# A helical minibinder for a Tumebacillus tetratricopeptide repeat protein

Let's begin with a phenylalanine. It sits on a helix of our target, a tetratricopeptide repeat protein from Tumebacillus, in a hydrophobic patch bordered by acidic side chains.

Here is the target: MSLEKKKVKALDLMEVKDYANAITLFKTIIQSPEFDTFEEKHLVYQSLGVSYLEMHAFDDAISALKASLACSPEPIETADYVTLADTHSFLSVAYEEKSAFGFDPVEGVKGAIAWH

And here is the starting binder: MIEYFRDFLISIFELIVVAYVLAYRMKNGEATDEDIEKLQRKRKNFEIHKERFEKRLKELEEKLQ

Computed backbone of the complex, before any changes:
Amino acid sequence: MSLEKKKVKALDLMEVKDYANAITLFKTIIQSPEFDTFEEKHLVYQSLGVSYLEMHAFDDAISALKASLACSPEPIETADYVTLADTHSFLSVAYEEKSAFGFDPVEGVKGAIAWH
Amino acid sequence: MIEYFRDFLISIFELIVVAYVLAYRMKNGEATDEDIEKLQRKRKNFEIHKERFEKRLKELEEKLQ
Repeated sequence: MSLEKKKVKALDLMEVKDYANAITLFKTIIQSPEFDTFEEKHLVYQSLGVSYLEMHAFDDAISALKASLACSPEPIETADYVTLADTHSFLSVAYEEKSAFGFDPVEGVKGAIAWH
Repeated sequence: MIEYFRDFLISIFELIVVAYVLAYRMKNGEATDEDIEKLQRKRKNFEIHKERFEKRLKELEEKLQ
């Protein structure tokens, strides 16, 4: 199965909210030898990051979204909702949710402080 | 507030992804009426989440004044 077909299958898994299997398939795509020259690398990493975000795996979401930024500059236009859904916006959400809900087991009060 | 913004961003992402998959399937002669209907459902879903976010944002702006 080609990387394009695998990507579409992984996106279909996200559609039915099967993020765990989507994540597994995205990781398989990333580990493939053909991935280094794959033109849609940023979409793969972005989709992986969104899948992690939906599962509240915020550290993994941040890592994936940063990898998306490193692959290529997104064609960021001043277009309305496409601009809002860009990787920077998702990264901002991931950091904010980590701060609000991620009680670090160290001390256990960081989230409460950020909440107040 | 952050959950409303997250849901709005996710609804945009889902709409873009469904449009991308439809375009891919149209290119390969594999698109179905279900793919088109899914796009319409995602447009409606986007509008719902956009409205919720804008309402919440307006409420917060009023509190800050």

That phenylalanine is the target's F90. The binder lays its first helix across it, reaching from the target's E97 at one end to E4 at the other, while its second helix touches the target's E15. Every structure here is a prediction, and every verdict on binding comes from calculation rather than measurement. Each trial edits the best binder so far, which we call the template.

## Trial 1: I10→R + F13→Y + Y24→K + K42→Y

The binder's I10 touches the target's E54, F13 nestles among M14, Q46, S47, V50 and F90, Y24 covers E4 and V8, and K42 pairs with E15. Changing them together is strongly disfavored by the calculation. No reliable pose emerges, so we cannot single out a culprit.

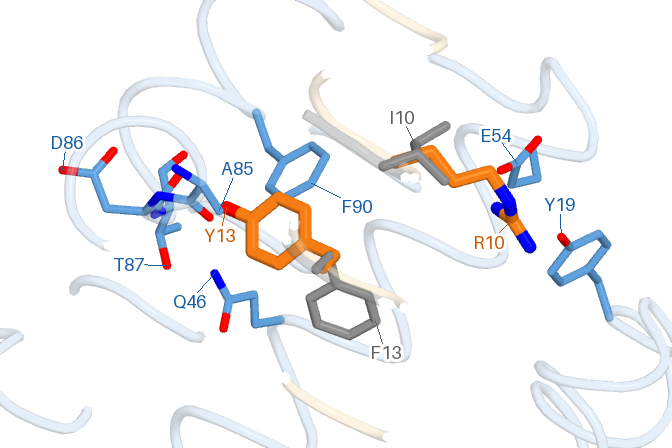
F13→Y and I10→R are overlaid on the template's pose near target Q46, E54 and F90, with old side chains gray, new ones orange and target residues blue. These views use one predicted model apiece and draw its polar contacts as dashes; the text follows the consensus of the predictions, so the two can differ.

## Trial 2: R6→Q

The binder's R6 leans on the target's V93 and forms a salt bridge with E97. With glutamine, the design is predicted to bind far worse. Its placement becomes uncertain, probably because a neutral amide cannot replace that charge pairing.

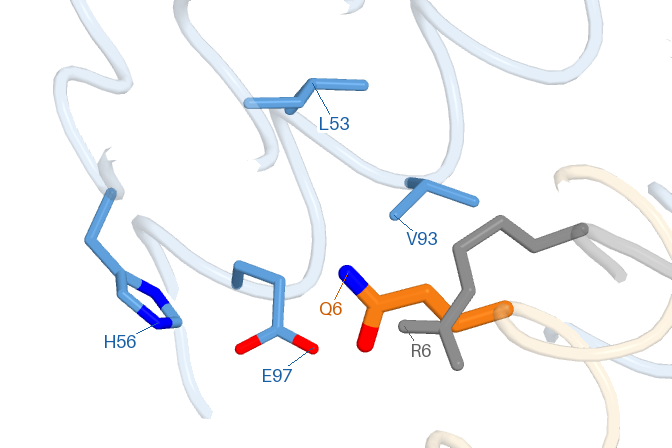
R6→Q is shown with target L53, V93 and E97.

## Trial 3: I2→M

Near the binder's tip, I2 rests against the target's V93, E96 and E97. Methionine performs about equally in silico, so the template stays. It still reaches V93 and E96, suggesting that side-chain shape matters little here.

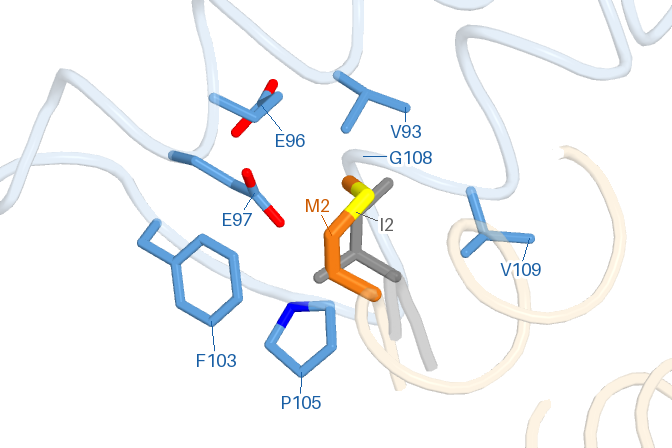
I2→M appears beside target V93, E96 and E97.

## Trial 4: R6→A + F8→H + L9→V + K38→E

Alongside R6 and its bridge to the target's E97, we change F8, which touches L84; L9, which touches L84, S89 and F90; and K38, which touches E15. The modelled interface deteriorates sharply, leaving no trustworthy pose. Losing the charge at binder position 6 might suffice, though the other edits could contribute.

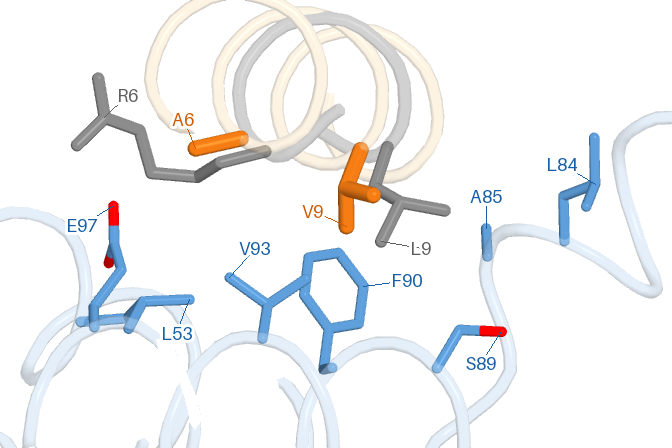
L9→V and R6→A are overlaid on the template's pose near target F90, V93 and E97.

## Trial 5: I10→E + I12→N + Y24→L + K42→L

The binder's I12 lies against the target's Y81 and A85, while I10, Y24 and K42 meet E54, the E4–V8 patch and E15, respectively. This combination underperforms in silico. It cannot be placed with confidence; an acid beside the target's E54 is one plausible liability.

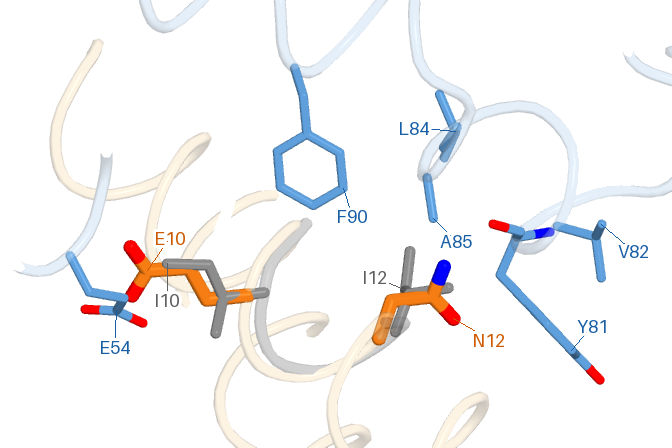
I12→N and I10→E are overlaid on the template's pose near target E54, Y81 and A85.

## Trial 6: I10→M + E14→R

The binder's I10 touches the target's E54, and the binder's E14 pairs with K17 but also sits near E54's like charge. The modelled interface improves, and both edits enter the template. M10 now extends to the target's V50 and F90, while R14 hydrogen-bonds to Y19, albeit near the positive K17. Fuller packing and relief of acid–acid repulsion could both help, but we cannot separate them.

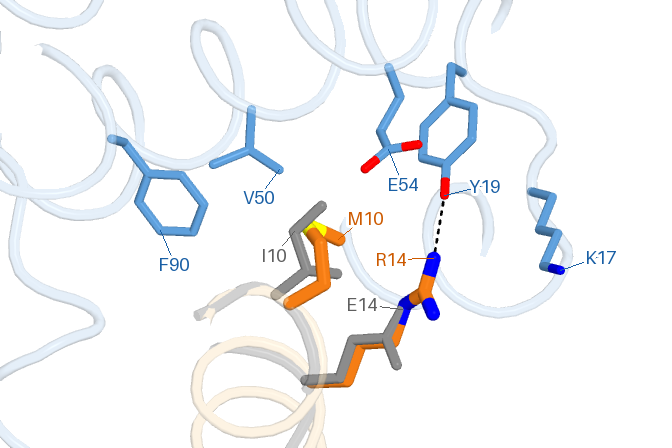
I10→M and E14→R are shown among target K17, Y19, V50, E54 and F90.

## Trial 7: F13→Y

Now we change only the binder's F13, the ring among the target's M14, Q46, S47, V50 and F90. Predicted binding is essentially unchanged, and we keep phenylalanine. Tyrosine preserves the packing and adds a hydrogen bond to the target's S47, which may merely repay the cost of taking its hydroxyl out of water.

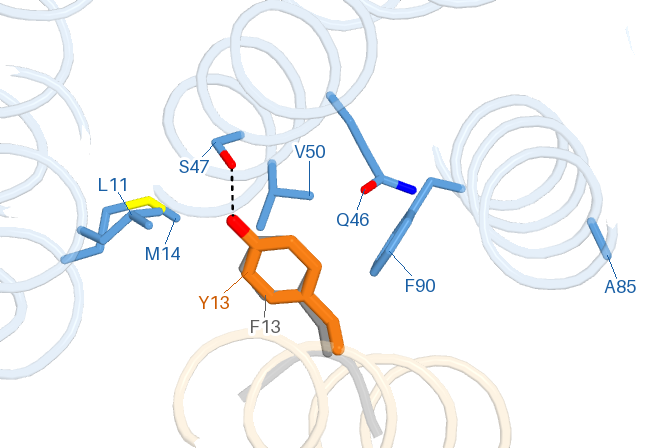
F13→Y is drawn with target M14, S47, V50 and F90.

## Trial 8: Y20→L + V21→K + Y24→K + K50→F

The binder's Y20 hydrogen-bonds to the target's K7 and E40 and touches L11; V21 meets V8 and L11, Y24 meets E4 and V8, and K50 meets Y81. The calculation is indifferent to this set, so the template stands. The pose shifts: L20 and F50 find no lasting partner, and K21 only grazes the target's V8. New salt bridges, from K24 to the target's E4 and R14 to E15, may offset the lost contacts.

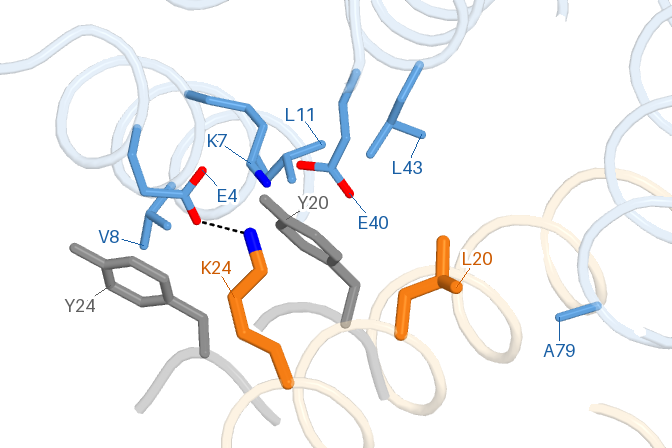
Y20→L and Y24→K appear near target E4, K7, V8, L11 and E40.

## Trial 9: Y24→M

Here we edit just the binder's Y24, which covers the target's E4 and V8. Methionine is computed to be unfavorable, and no dependable pose results. Perhaps it offers neither a ring's broad face nor the charge that lysine brought to E4.

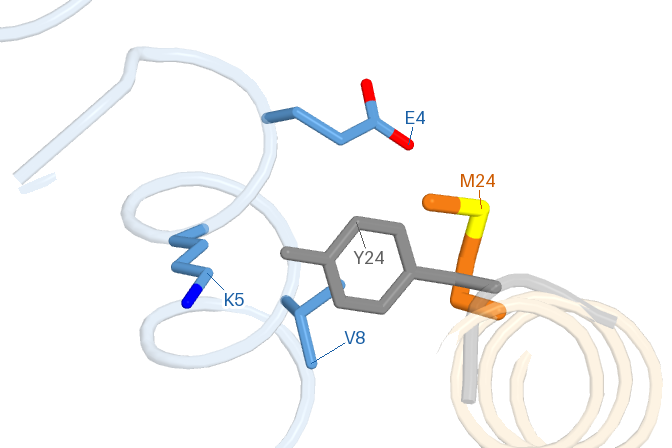
Y24→M is shown with target E4, K5 and V8.

## Trial 10: K42→N

On the binder's second helix, K42 forms a salt bridge with the target's E15. Asparagine is favored by the calculation and joins the template. N42 hydrogen-bonds to E15, while the binder's R14 leaves the target's Y19 to engage E15 through both side chain and backbone. The shorter, neutral residue seems to make room for the arginine.

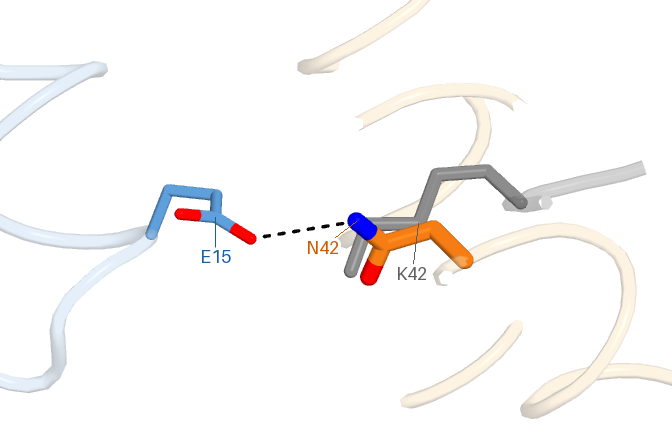
K42→N is drawn beside target E15.

## Trial 11: I12→K

In the current template, the binder's I12 only brushes the target's D86. With lysine, the design is predicted to bind far better, and we carry it forward. K12 forms a salt bridge with D86, so the likely gain is giving that acid a complementary charge in place of a hydrocarbon neighbor.

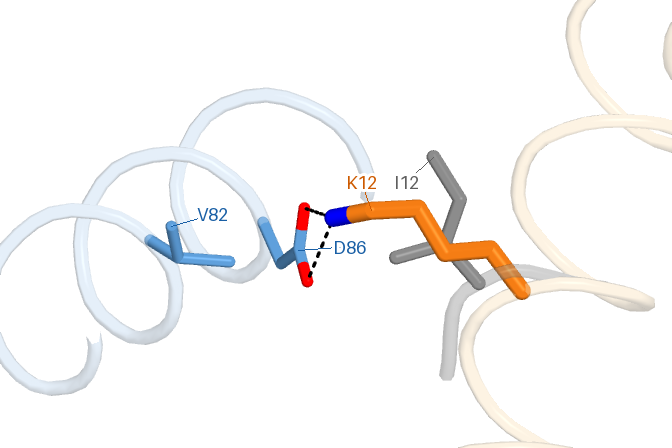
I12→K appears with target V82 and D86.

## Trial 12: I2→M + F5→R + R6→K + V17→A

The binder's I2 now touches the target's E96, F5 lies on S89 and V93, R6 bridges E54 and E97, and V17 meets L11. This set outperforms the template in silico and replaces it. M2 reaches both E96 and E97, K6 keeps the bridges, A17 still meets L11, and R5 skims S89, S92, V93 and E96. Extra positive charge near the target's acids may help, as may closer seating over the small alanine, but no edit earns individual credit.

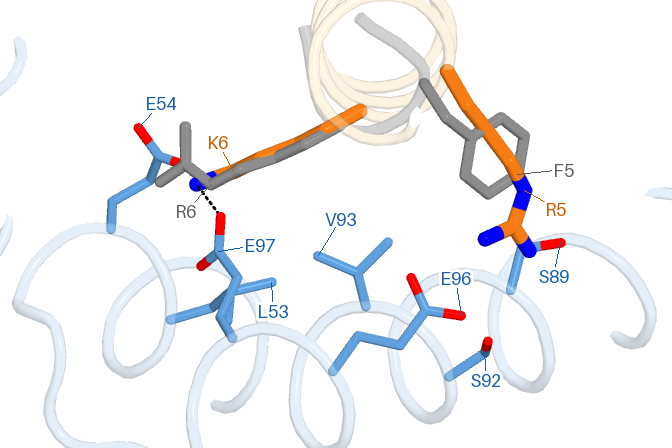
R6→K and F5→R are shown near target E54, S89, V93, E96 and E97.

## Trial 13: K12→N + E30→R

The binder's K12 pairs with the target's D86, while E30, in the binder's loop, lightly touches the target's K5. The pair of edits is computed to be highly unfavorable, with no credible pose. Losing the D86 bridge is the natural suspect, though arginine near the target's K5 could add repulsion.

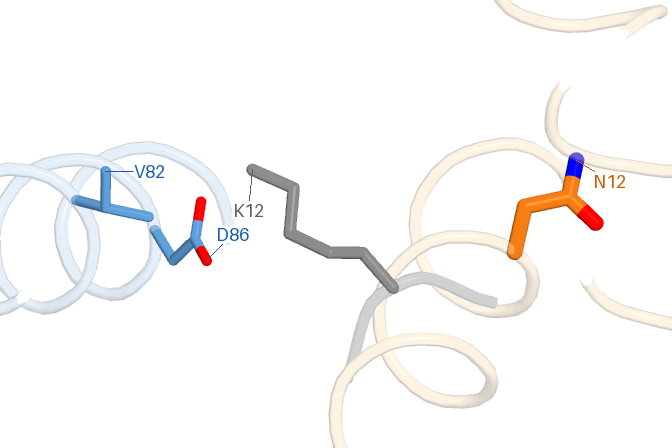
K12→N is overlaid on the template's pose beside target V82 and D86.

## Trial 14: F13→M

We return to the binder's F13, now among the target's M14, S47, V50 and F90. The modelled interface deteriorates. Methionine touches the same residues, although the binder's L9 loses contact with the target's D86. The contacts explain little; a rigid ring may simply fill this space better.

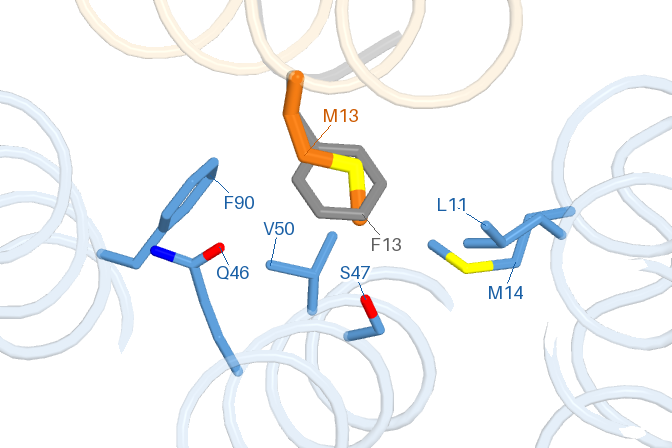
F13→M is drawn among target M14, S47, V50 and F90.

## Trial 15: R5→E + R14→G

The binder's R5 lies lightly along the target's S89, S92, V93 and E96, while R14 bonds to the backbone of M14 and E15 and pairs with E15's charge. The variant underperforms badly in silico and has no well-defined pose. Glycine removes that network and may loosen the helix, while glutamate could repel the target's E96.

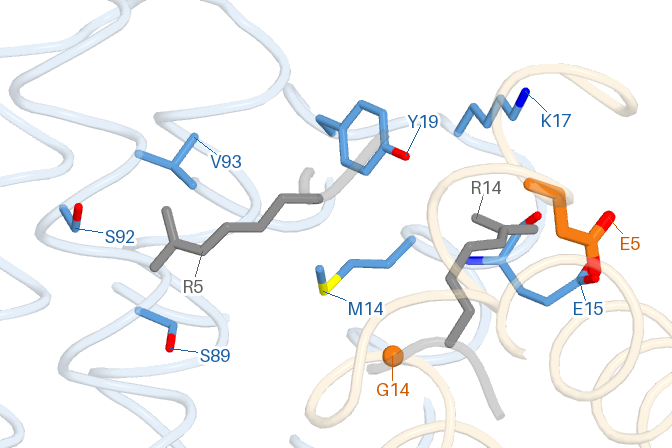
R14→G and R5→E are overlaid on the template's pose near target M14, E15, S89 and V93.

## Trial 16: Y24→F

The binder's Y24 now spreads across the target's E4, K5 and V8. Removing its hydroxyl leaves predicted binding about level, so tyrosine stays. F24 keeps those neighbors, and the binder's E30 gains a bridge to the target's K5. The ring apparently supplies what tyrosine contributes.

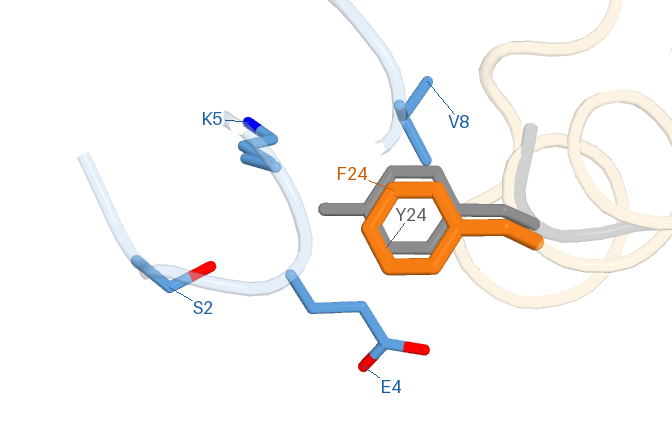
Y24→F appears with target E4, K5 and V8.

## Trial 17: M2→T + L9→M + I16→V + Y20→A

The binder's M2 touches the target's E96 and E97, L9 meets D86, S89 and F90, I16 grazes D86, and Y20 hydrogen-bonds to E4 while covering K7, V8 and L11. The calculation neither favors nor disfavors these edits, and the template remains. T2 hydrogen-bonds to E96 and M9 keeps leucine's partners, while V16 and A20 fall out of regular contact. As in trial 8, Y20 looks dispensable, at least alongside other changes.

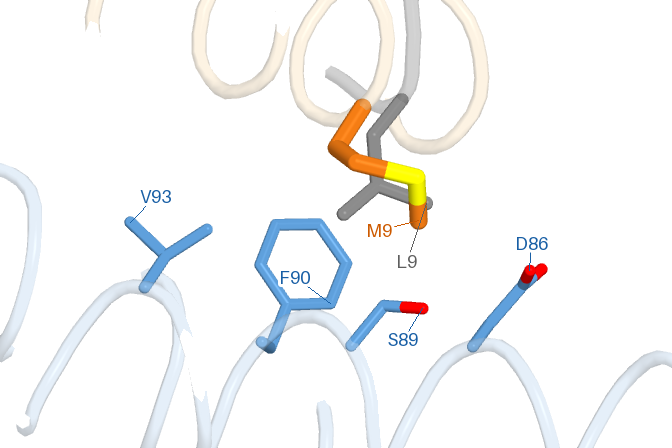
L9→M is shown with target D86, S89, F90 and V93.

## What this target wants

The best design comes from trial 12: MMEYRKDFLMSKFRLIAVAYVLAYRMKNGEATDEDIEKLQRNRKNFEIHKERFEKRLKELEEKLQ

It carries I2→M, F5→R, R6→K, I10→M, I12→K, E14→R, V17→A and K42→N, and is predicted to bind far better than the start, with a confidently modelled interface.

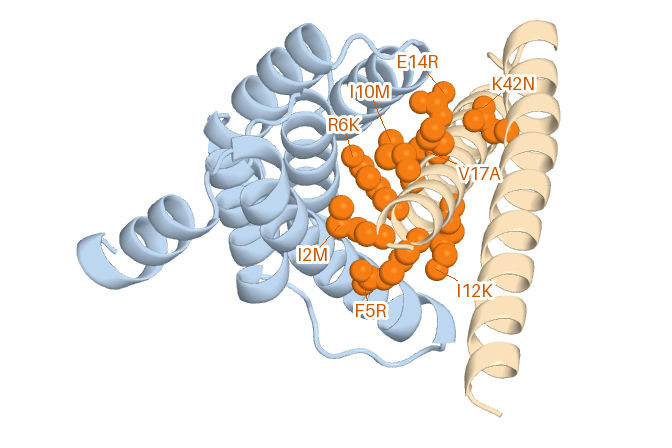
The final complex shows the target in pale blue, the binder in pale orange and side chains that differ from the start as orange spheres.

The predictions favor a hydrophobic center around the target's F90, supplied by leucine or methionine at binder position 9, methionine at 10 and an aromatic ring at 13. Around it they favor positive charges facing the target's acids: lysine or arginine at 6 for E54 and E97, lysine at 12 for D86, and arginine at 14 for E15, supported by asparagine at 42. Toward the far end, a ring at binder position 24 suits the target's E4, K5 and V8, while positions 2 and 20 appear more forgiving.

The calculations argue against removing the positive charge at binder position 6, and against replacing the ring at 13 or 24 with methionine. Less directly, since those edits came in groups, they also warn against giving up the charges at 12 and 14 or placing new acids opposite the target's own.